The starting design is a helical minibinder of 88 residues, and modelling finds no reliable way to seat it on its target, a DUF3168 domain-containing protein from Micrococcaceae. All structures and binding outcomes here are computed rather than measured.

Target sequence: MIKEHYDAVKALLPGTVRVHMWNVPADPVYPYVVLWGDLGEESSGGPDGDSLRDDPDVLSIRIRATYVGLNGDSMLIVARNARAALNRKTPVVAGWHPNPLRQAVLMDGQVDTDVTLTGGGNPTYAVDEFALVSHKL

Starting binder sequence: QPPETILDFFLRLEELARGFPPEDRRAYREAQADFDRQLFNNAFTPSALLDAKIDYFEELDERFGRRHRAFRRLVRQALSLLRRNRRQ

Backbone model:
Amino acid sequence: MIKEHYDAVKALLPGTVRVHMWNVPADPVYPYVVLWGDLGEESSGGPDGDSLRDDPDVLSIRIRATYVGLNGDSMLIVARNARAALNRKTPVVAGWHPNPLRQAVLMDGQVDTDVTLTGGGNPTYAVDEFALVSHKL
Amino acid sequence: QPPETILDFFLRLEELARGFPPEDRRAYREAQADFDRQLFNNAFTPSALLDAKIDYFEELDERFGRRHRAFRRLVRQALSLLRRNRRQ
């Protein structure tokens, strides 16, 4: 069910926001958002404590959004649009009841010194984390 | 149908690892937990995120690939996908 929750979060983003899931292609078009995160923690309230349970009824995911722009202004524009579509919004997953996403700023705008743009200079990025907790219906 | 995203590879590998002998299942869970910790603490740029995933799948191939042929095949497919996306 983890994939369905990631797909549902992506579906909240408007078509005007360029989104990559987990991987970014070489030479990407700026600005963009990459959605990534953990594989989620599943529980069924049993004593086993194993996240690989056969029939979990609670799923908890930390989803991160990395916003990337050619400069700080373009990064902030794509970040604003993505945040408006995600923060306190509820993804739709069949057979599940996700809570509204809760945004936290993980990293304010930073220059990515590992990347040199074609025209010179470096891109700017920021990182948010969205908590997703979902209950099986 | 073939996996479309690296998340698909993660989930299929986890399914295969459920069939591992107990020692290998424990080692896999520990490797995954360490990867999650490293990823969430250190991989903040798209390049760092990609490099961390490549390093992880290379570790999975080295630790589990010789004893688990289906797992090895899937890890190597994932590595091929990730390496195509590496910035030049």

Residues belong to the binder unless identified as the target's.

## Tyrosine at 40

Is Phe40Tyr predicted to make the binder less effective at binding the target? Yes, less effective, so the start remains the running best. The mutation adds a hydroxyl to a ring in helix 2, but neither design docks reliably enough for contacts to explain the result.

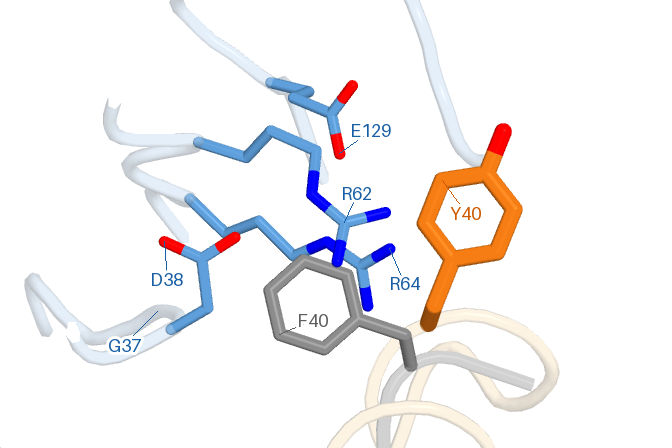
Phe40Tyr, with the old side chain gray, the new one orange, and target residues including Asp38, Arg62 and Arg64 blue. Dashes in these pictures mark polar contacts in a single prediction; some don't hold up in repeat predictions, and the text doesn't count them.

## Glutamate at 40

Is the Phe40Glu variant expected to bind less or more avidly than the running best? Less avidly, and it is dropped. A flexible acid replaces the aromatic ring, but the binder's placement stays uncertain, and so does the cause.

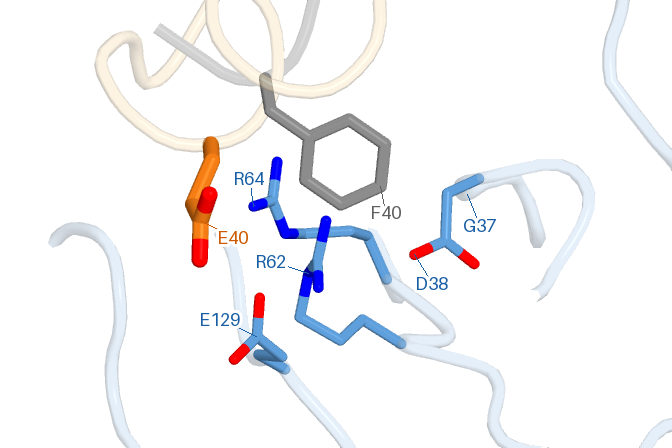
Phe40Glu beside target Asp38, Arg62 and Arg64.

## Methionine at 39

How does Leu39Met rank against the running best in predicted binding? About level, so leucine stays. In helix 2, Met39 rests against target Trp36, although the unsettled starting model offers no contacts for comparison.

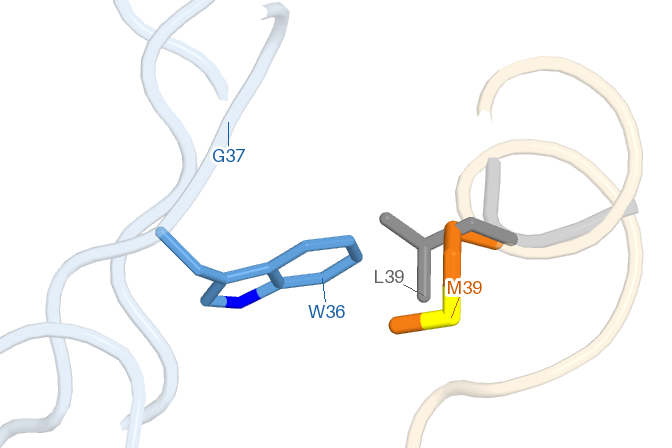
Leu39Met with target Trp36 and Gly37.

## Glutamine at 36

Which binds more strongly in the model, Asp36Gln or the running best? The variant appears stronger and becomes the running best. Where the aspartate had no dependable placement, Gln36 in helix 2 lies against target Asp38. A neutral amide probably suits this acidic neighbour better than another negative charge does.

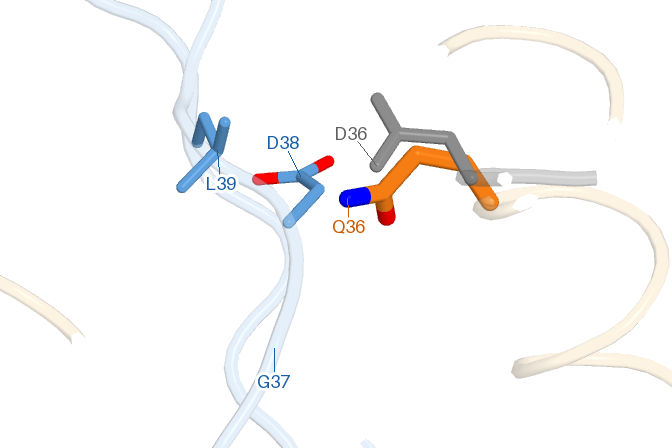
Asp36Gln with target Gly37, Asp38 and Leu39.

## Serine at 85

Could Asn85Ser give the binder a tighter hold? Yes, a tighter hold is predicted, and the mutation is kept. Asn85 in helix 4 only grazes the target loop from Asn23 to Ala26, whereas serine hydrogen-bonds to target Asn23. That bond may outweigh the loss of contact between Arg18 and target Leu52.

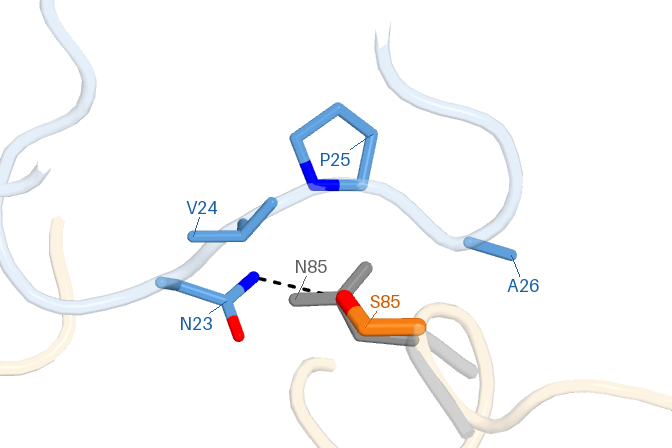
Asn85Ser beside target Asn23, Val24, Pro25 and Ala26.

## Positions 8, 14 and 40

Would Asp8Glu + Glu14Ala + Phe40Asp disrupt binding? No, it greatly enhances predicted binding, and all three mutations carry forward.

In helix 1, Glu8 still touches target Lys3 but lacks the aspartate's salt bridge, and Ala14 gives up a faint contact with target Leu39. Phe40 lies against target Trp36, Gly37, Asp38, Arg62 and Arg64. Asp40 trades that packing for a salt bridge with target Arg62, despite the nearby negative charge of target Asp38, and keeps a backbone hydrogen bond to target Arg64.

Elsewhere, Ile6 meets target Trp22, Phe35 meets target Leu39 and Gln36 hydrogen-bonds to target Asp38, while Phe44 leaves target Met107 and Val127. The new salt bridge plausibly helps, but no single mutation can take the credit.

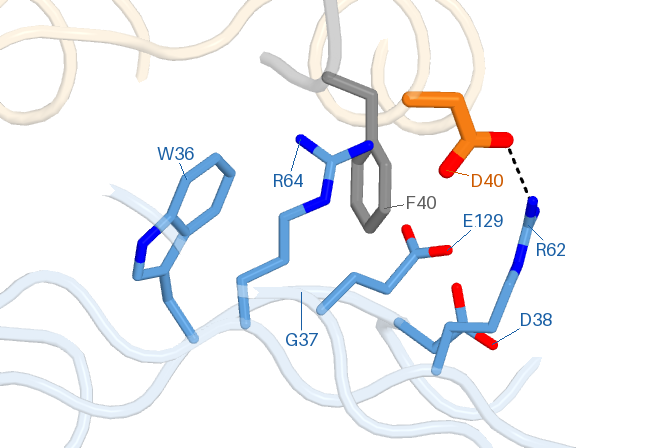
Phe40Asp among target Trp36, Asp38, Arg62 and Arg64.

## Valine at 31

Does Ala31Val make the binder less effective? No, it is modelled as about equally effective, and alanine stays. Neither side chain at this helix 2 position makes lasting contact with the target, which probably explains the tie.

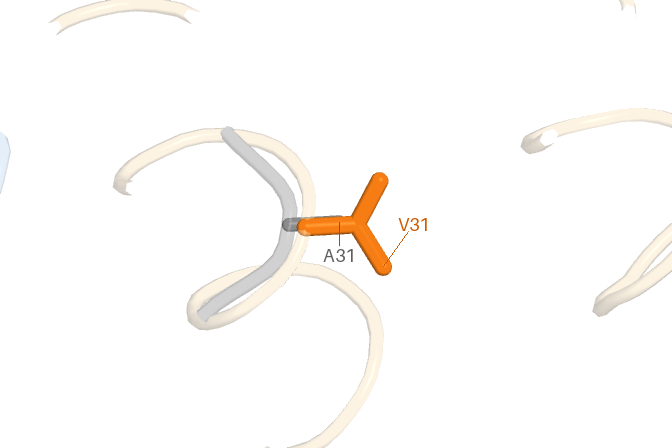
Ala31Val, with no target residue near enough to draw.

## Methionine at 6

Does the Ile6Met variant bind less or more avidly than the running best? About equally avidly, by prediction, so it is not adopted. Both hydrophobic side chains reach from helix 1 to target Trp22 and Asn23. Gln36 loses its hydrogen bond to target Asp38 without evident cost.

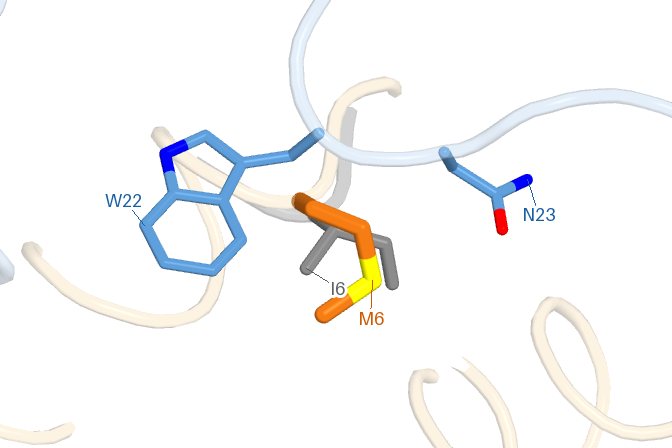
Ile6Met with target Trp22 and Asn23.

## Tyrosine at 45

Where does Thr45Tyr rank in computed binding? Below the running best, so threonine stays. Both loop residues contact target Asp112 and Tyr125 and hydrogen-bond to target Asp114. Tyrosine also presses against that aspartate, while Ser47 loses touch with it. The ring may be too bulky, though the contacts give no clear cause.

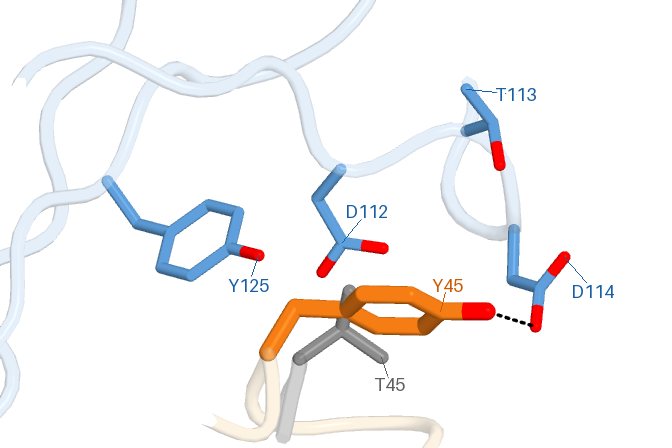
Thr45Tyr beside target Asp112, Asp114 and Tyr125.

## Positions 10, 43 and 45

Which binds more strongly, Phe10Leu + Ala43Gly + Thr45Ser or the running best? The running best is predicted to, and it stands. Leu10 in helix 1 preserves the contacts with target Trp22 and Leu39. In the loop, Gly43 loses target Met107 and Val127, and Ser45 keeps target Tyr125 but loses target Asp112 and Asp114. Helix 2 sheds contacts too, so thinner packing overall may be responsible.

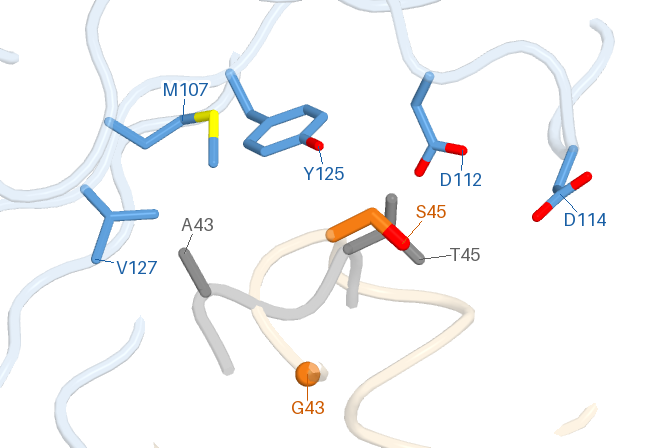
Thr45Ser and Ala43Gly with target Met107, Asp112, Asp114, Tyr125 and Val127.

## Positions 45, 47 and 76

Could Thr45Ser + Ser47Arg + Arg76Glu tighten the hold? No, the modelled hold stays similar, and none is kept. Ser45 again retains only target Tyr125. Arg47 in helix 3 touches target Asp114 as serine does, without forming a salt bridge, and position 76 in helix 4 has no steady partner with either charge.

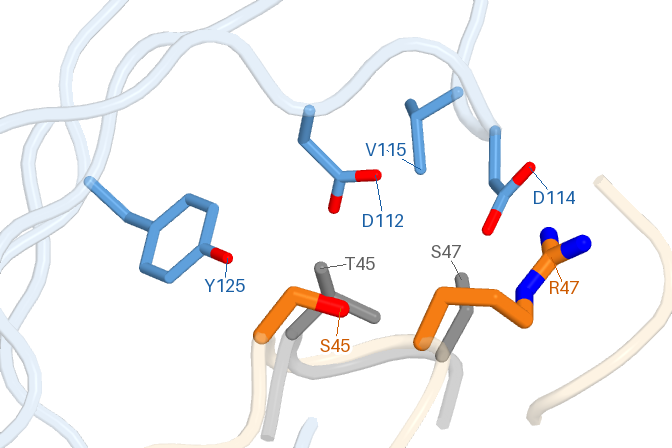
Thr45Ser and Ser47Arg with target Asp112, Asp114, Val115 and Tyr125.

## Positions 5, 43 and 44

Would Thr5Gly + Ala43Gly + Phe44Gly disrupt binding? Yes, predicted binding is severely disrupted, and the variant is dropped. Position 5, in a loop, makes no stable target contact either way. Ala43 sits against target Met107 and Val127, and Phe44 against target Trp36, but the glycines merely skim this surface. Asn42 also loses its backbone hydrogen bond to target Arg64. Lost hydrophobic packing and a floppier backbone are both likely contributors.

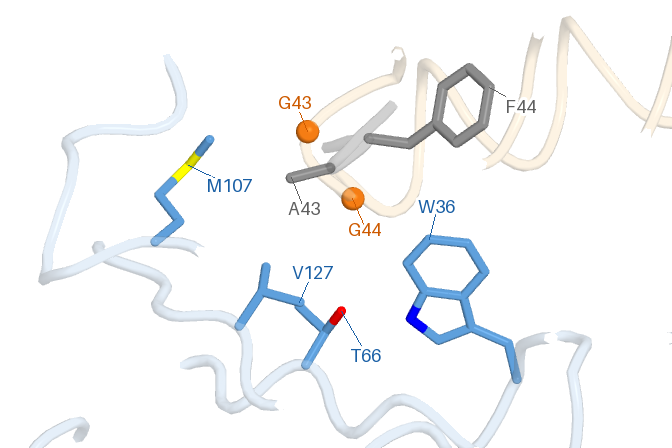
Ala43Gly and Phe44Gly with target Trp36, Thr66, Met107 and Val127.

## Serine at 45

Does Thr45Ser alone make the binder less effective? No, it is predicted to be about equally effective, and threonine stays. Serine keeps target Tyr125 but gives up the contact with target Asp112 and the hydrogen bond to target Asp114, so these seem dispensable. This points to Phe10Leu, Ala43Gly or the combination as the source of their earlier setback.

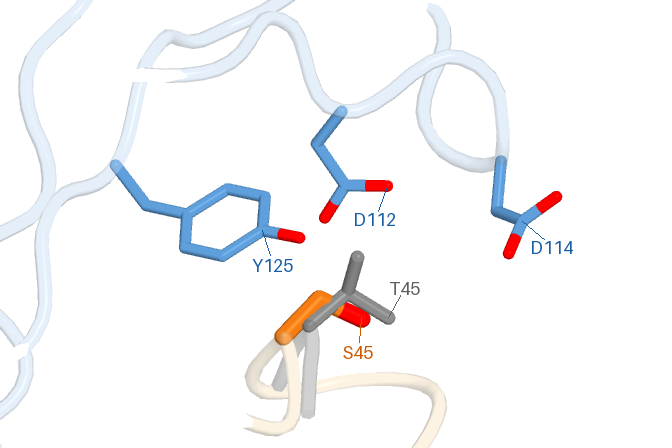
Thr45Ser beside target Asp112, Asp114 and Tyr125.

## Tyrosine at 50

Is the Leu50Tyr variant expected to bind less or more avidly than the running best? Far less avidly, so it is discarded. Either residue in helix 3 only brushes target Asn23. Thr45 loses its hydrogen bond to target Asp114, but that seems too little to explain the drop. The ring might instead disturb the binder's own packing.

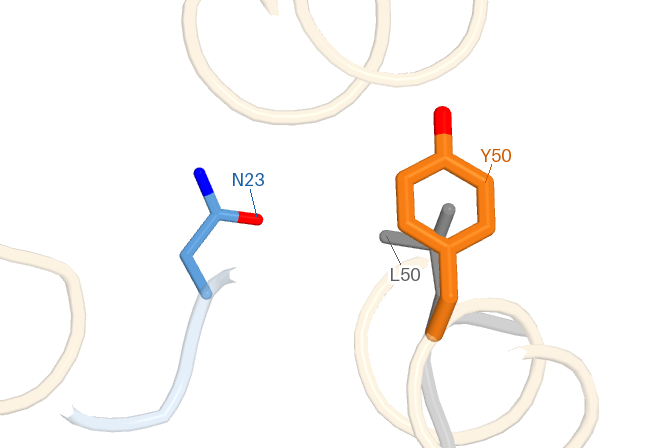
Leu50Tyr near target Asn23.

## Arginine at 39

How does Leu39Arg rank in predicted binding? Far below the running best, so leucine stays. Leucine nestles against target Trp22, Trp36 and Leu39 and makes a backbone hydrogen bond to target Arg64. Arginine contacts only target Trp36 and Gly37, and Gln36 loses its hydrogen bonds. A charged group probably fits this hydrophobic patch poorly, and a new salt bridge from Asp40 to target Arg64 does not compensate.

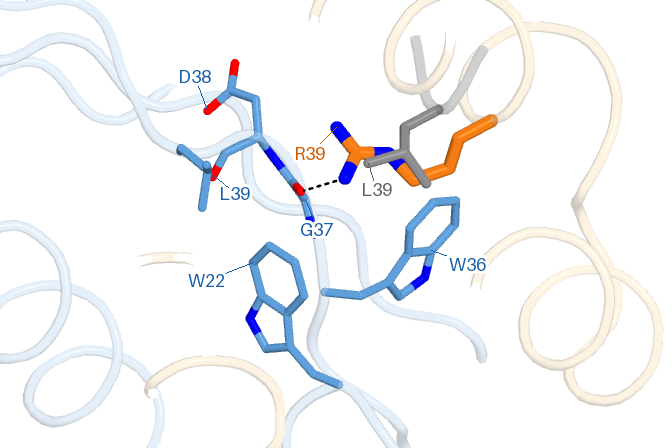
Leu39Arg among target Trp22, Trp36, Gly37 and Leu39.

## Isoleucine at 50

Which is computed to bind more strongly, Leu50Ile or the running best? The running best, which is retained. Isoleucine adds a glancing contact with target Val24 to the one with target Asn23, and Ser47 parts from target Asp114. These shifts explain little, but with tyrosine also disfavored, leucine's shape may matter for positioning helix 3.

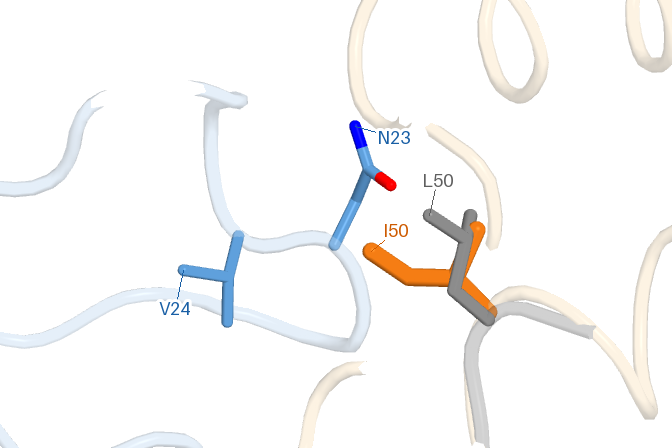
Leu50Ile near target Asn23 and Val24.

## Aspartate at 36

Could Gln36Asp give a tighter hold? No, the predicted hold is much looser, and glutamine stays. Aspartate still hydrogen-bonds to the backbone of target Leu39 but loses both packing and hydrogen bonding with target Asp38, and hydrophobic contacts from Ile6, Phe35 and Leu39 fall away. Since Ile6Met loses the same hydrogen bond harmlessly, charge repulsion is the likelier cause.

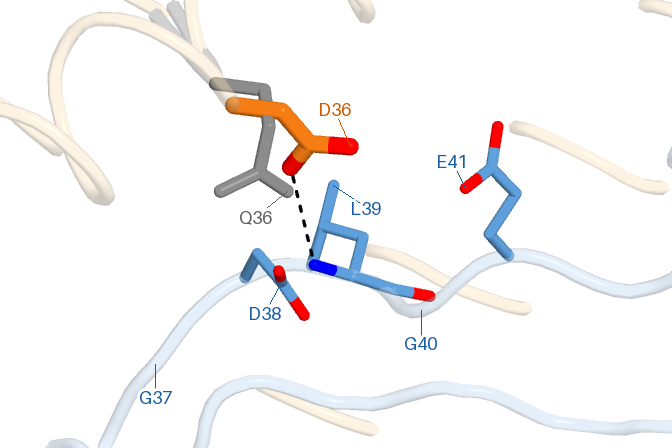
Gln36Asp with target Asp38, Leu39 and Glu41.

## Serine at 40

Would Asp40Ser disrupt binding? Yes, modelled binding weakens, and aspartate stays. Serine keeps the backbone hydrogen bond to target Arg64 but cannot form the salt bridge with target Arg62, and neighbouring helix 2 contacts are lost. The bridge thus seems useful, although glutamate's poor showing in the starting design suggests that side-chain length or context matters as well as charge.

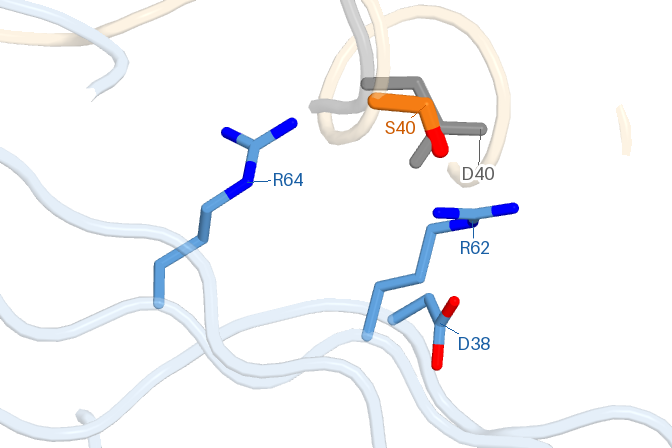
Asp40Ser beside target Asp38, Arg62 and Arg64.

## The overall best

The best design carries Asp8Glu + Glu14Ala + Asp36Gln + Phe40Asp + Asn85Ser. It is predicted to bind far better than the start, with a confidently modelled interface.

Final binder sequence: QPPETILEFFLRLAELARGFPPEDRRAYREAQADFQRQLDNNAFTPSALLDAKIDYFEELDERFGRRHRAFRRLVRQALSLLRRSRRQ

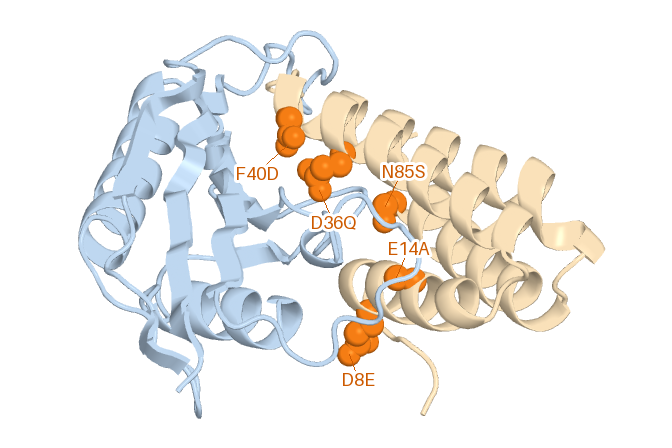
The final complex, with the target pale blue, the binder pale orange, and side chains that differ from the start as orange spheres.

## What does this target want from a binder?

The predictions favor a hydrophobic centre against target Trp22, Trp36 and Leu39, with leucine at binder position 39 and support from Ile6, Phe10, Phe35, Phe44 and Leu49. Ala43 extends the packing to target Met107 and Val127, though positions 43 and 44 are tested only in combinations.

Around that centre, they favor matched polar groups: neutral glutamine at 36 beside target Asp38, aspartate at 40 facing target Arg62, and serine at 85 bonding to target Asn23. Position 45 suits a small residue, threonine or serine, and position 50 prefers leucine despite little direct contact.

They argue against a negative charge at 36, arginine at 39, serine in place of aspartate at 40, tyrosine at 45, tyrosine or isoleucine at 50, and combinations that strip the loop at 43 and 44 down to glycine.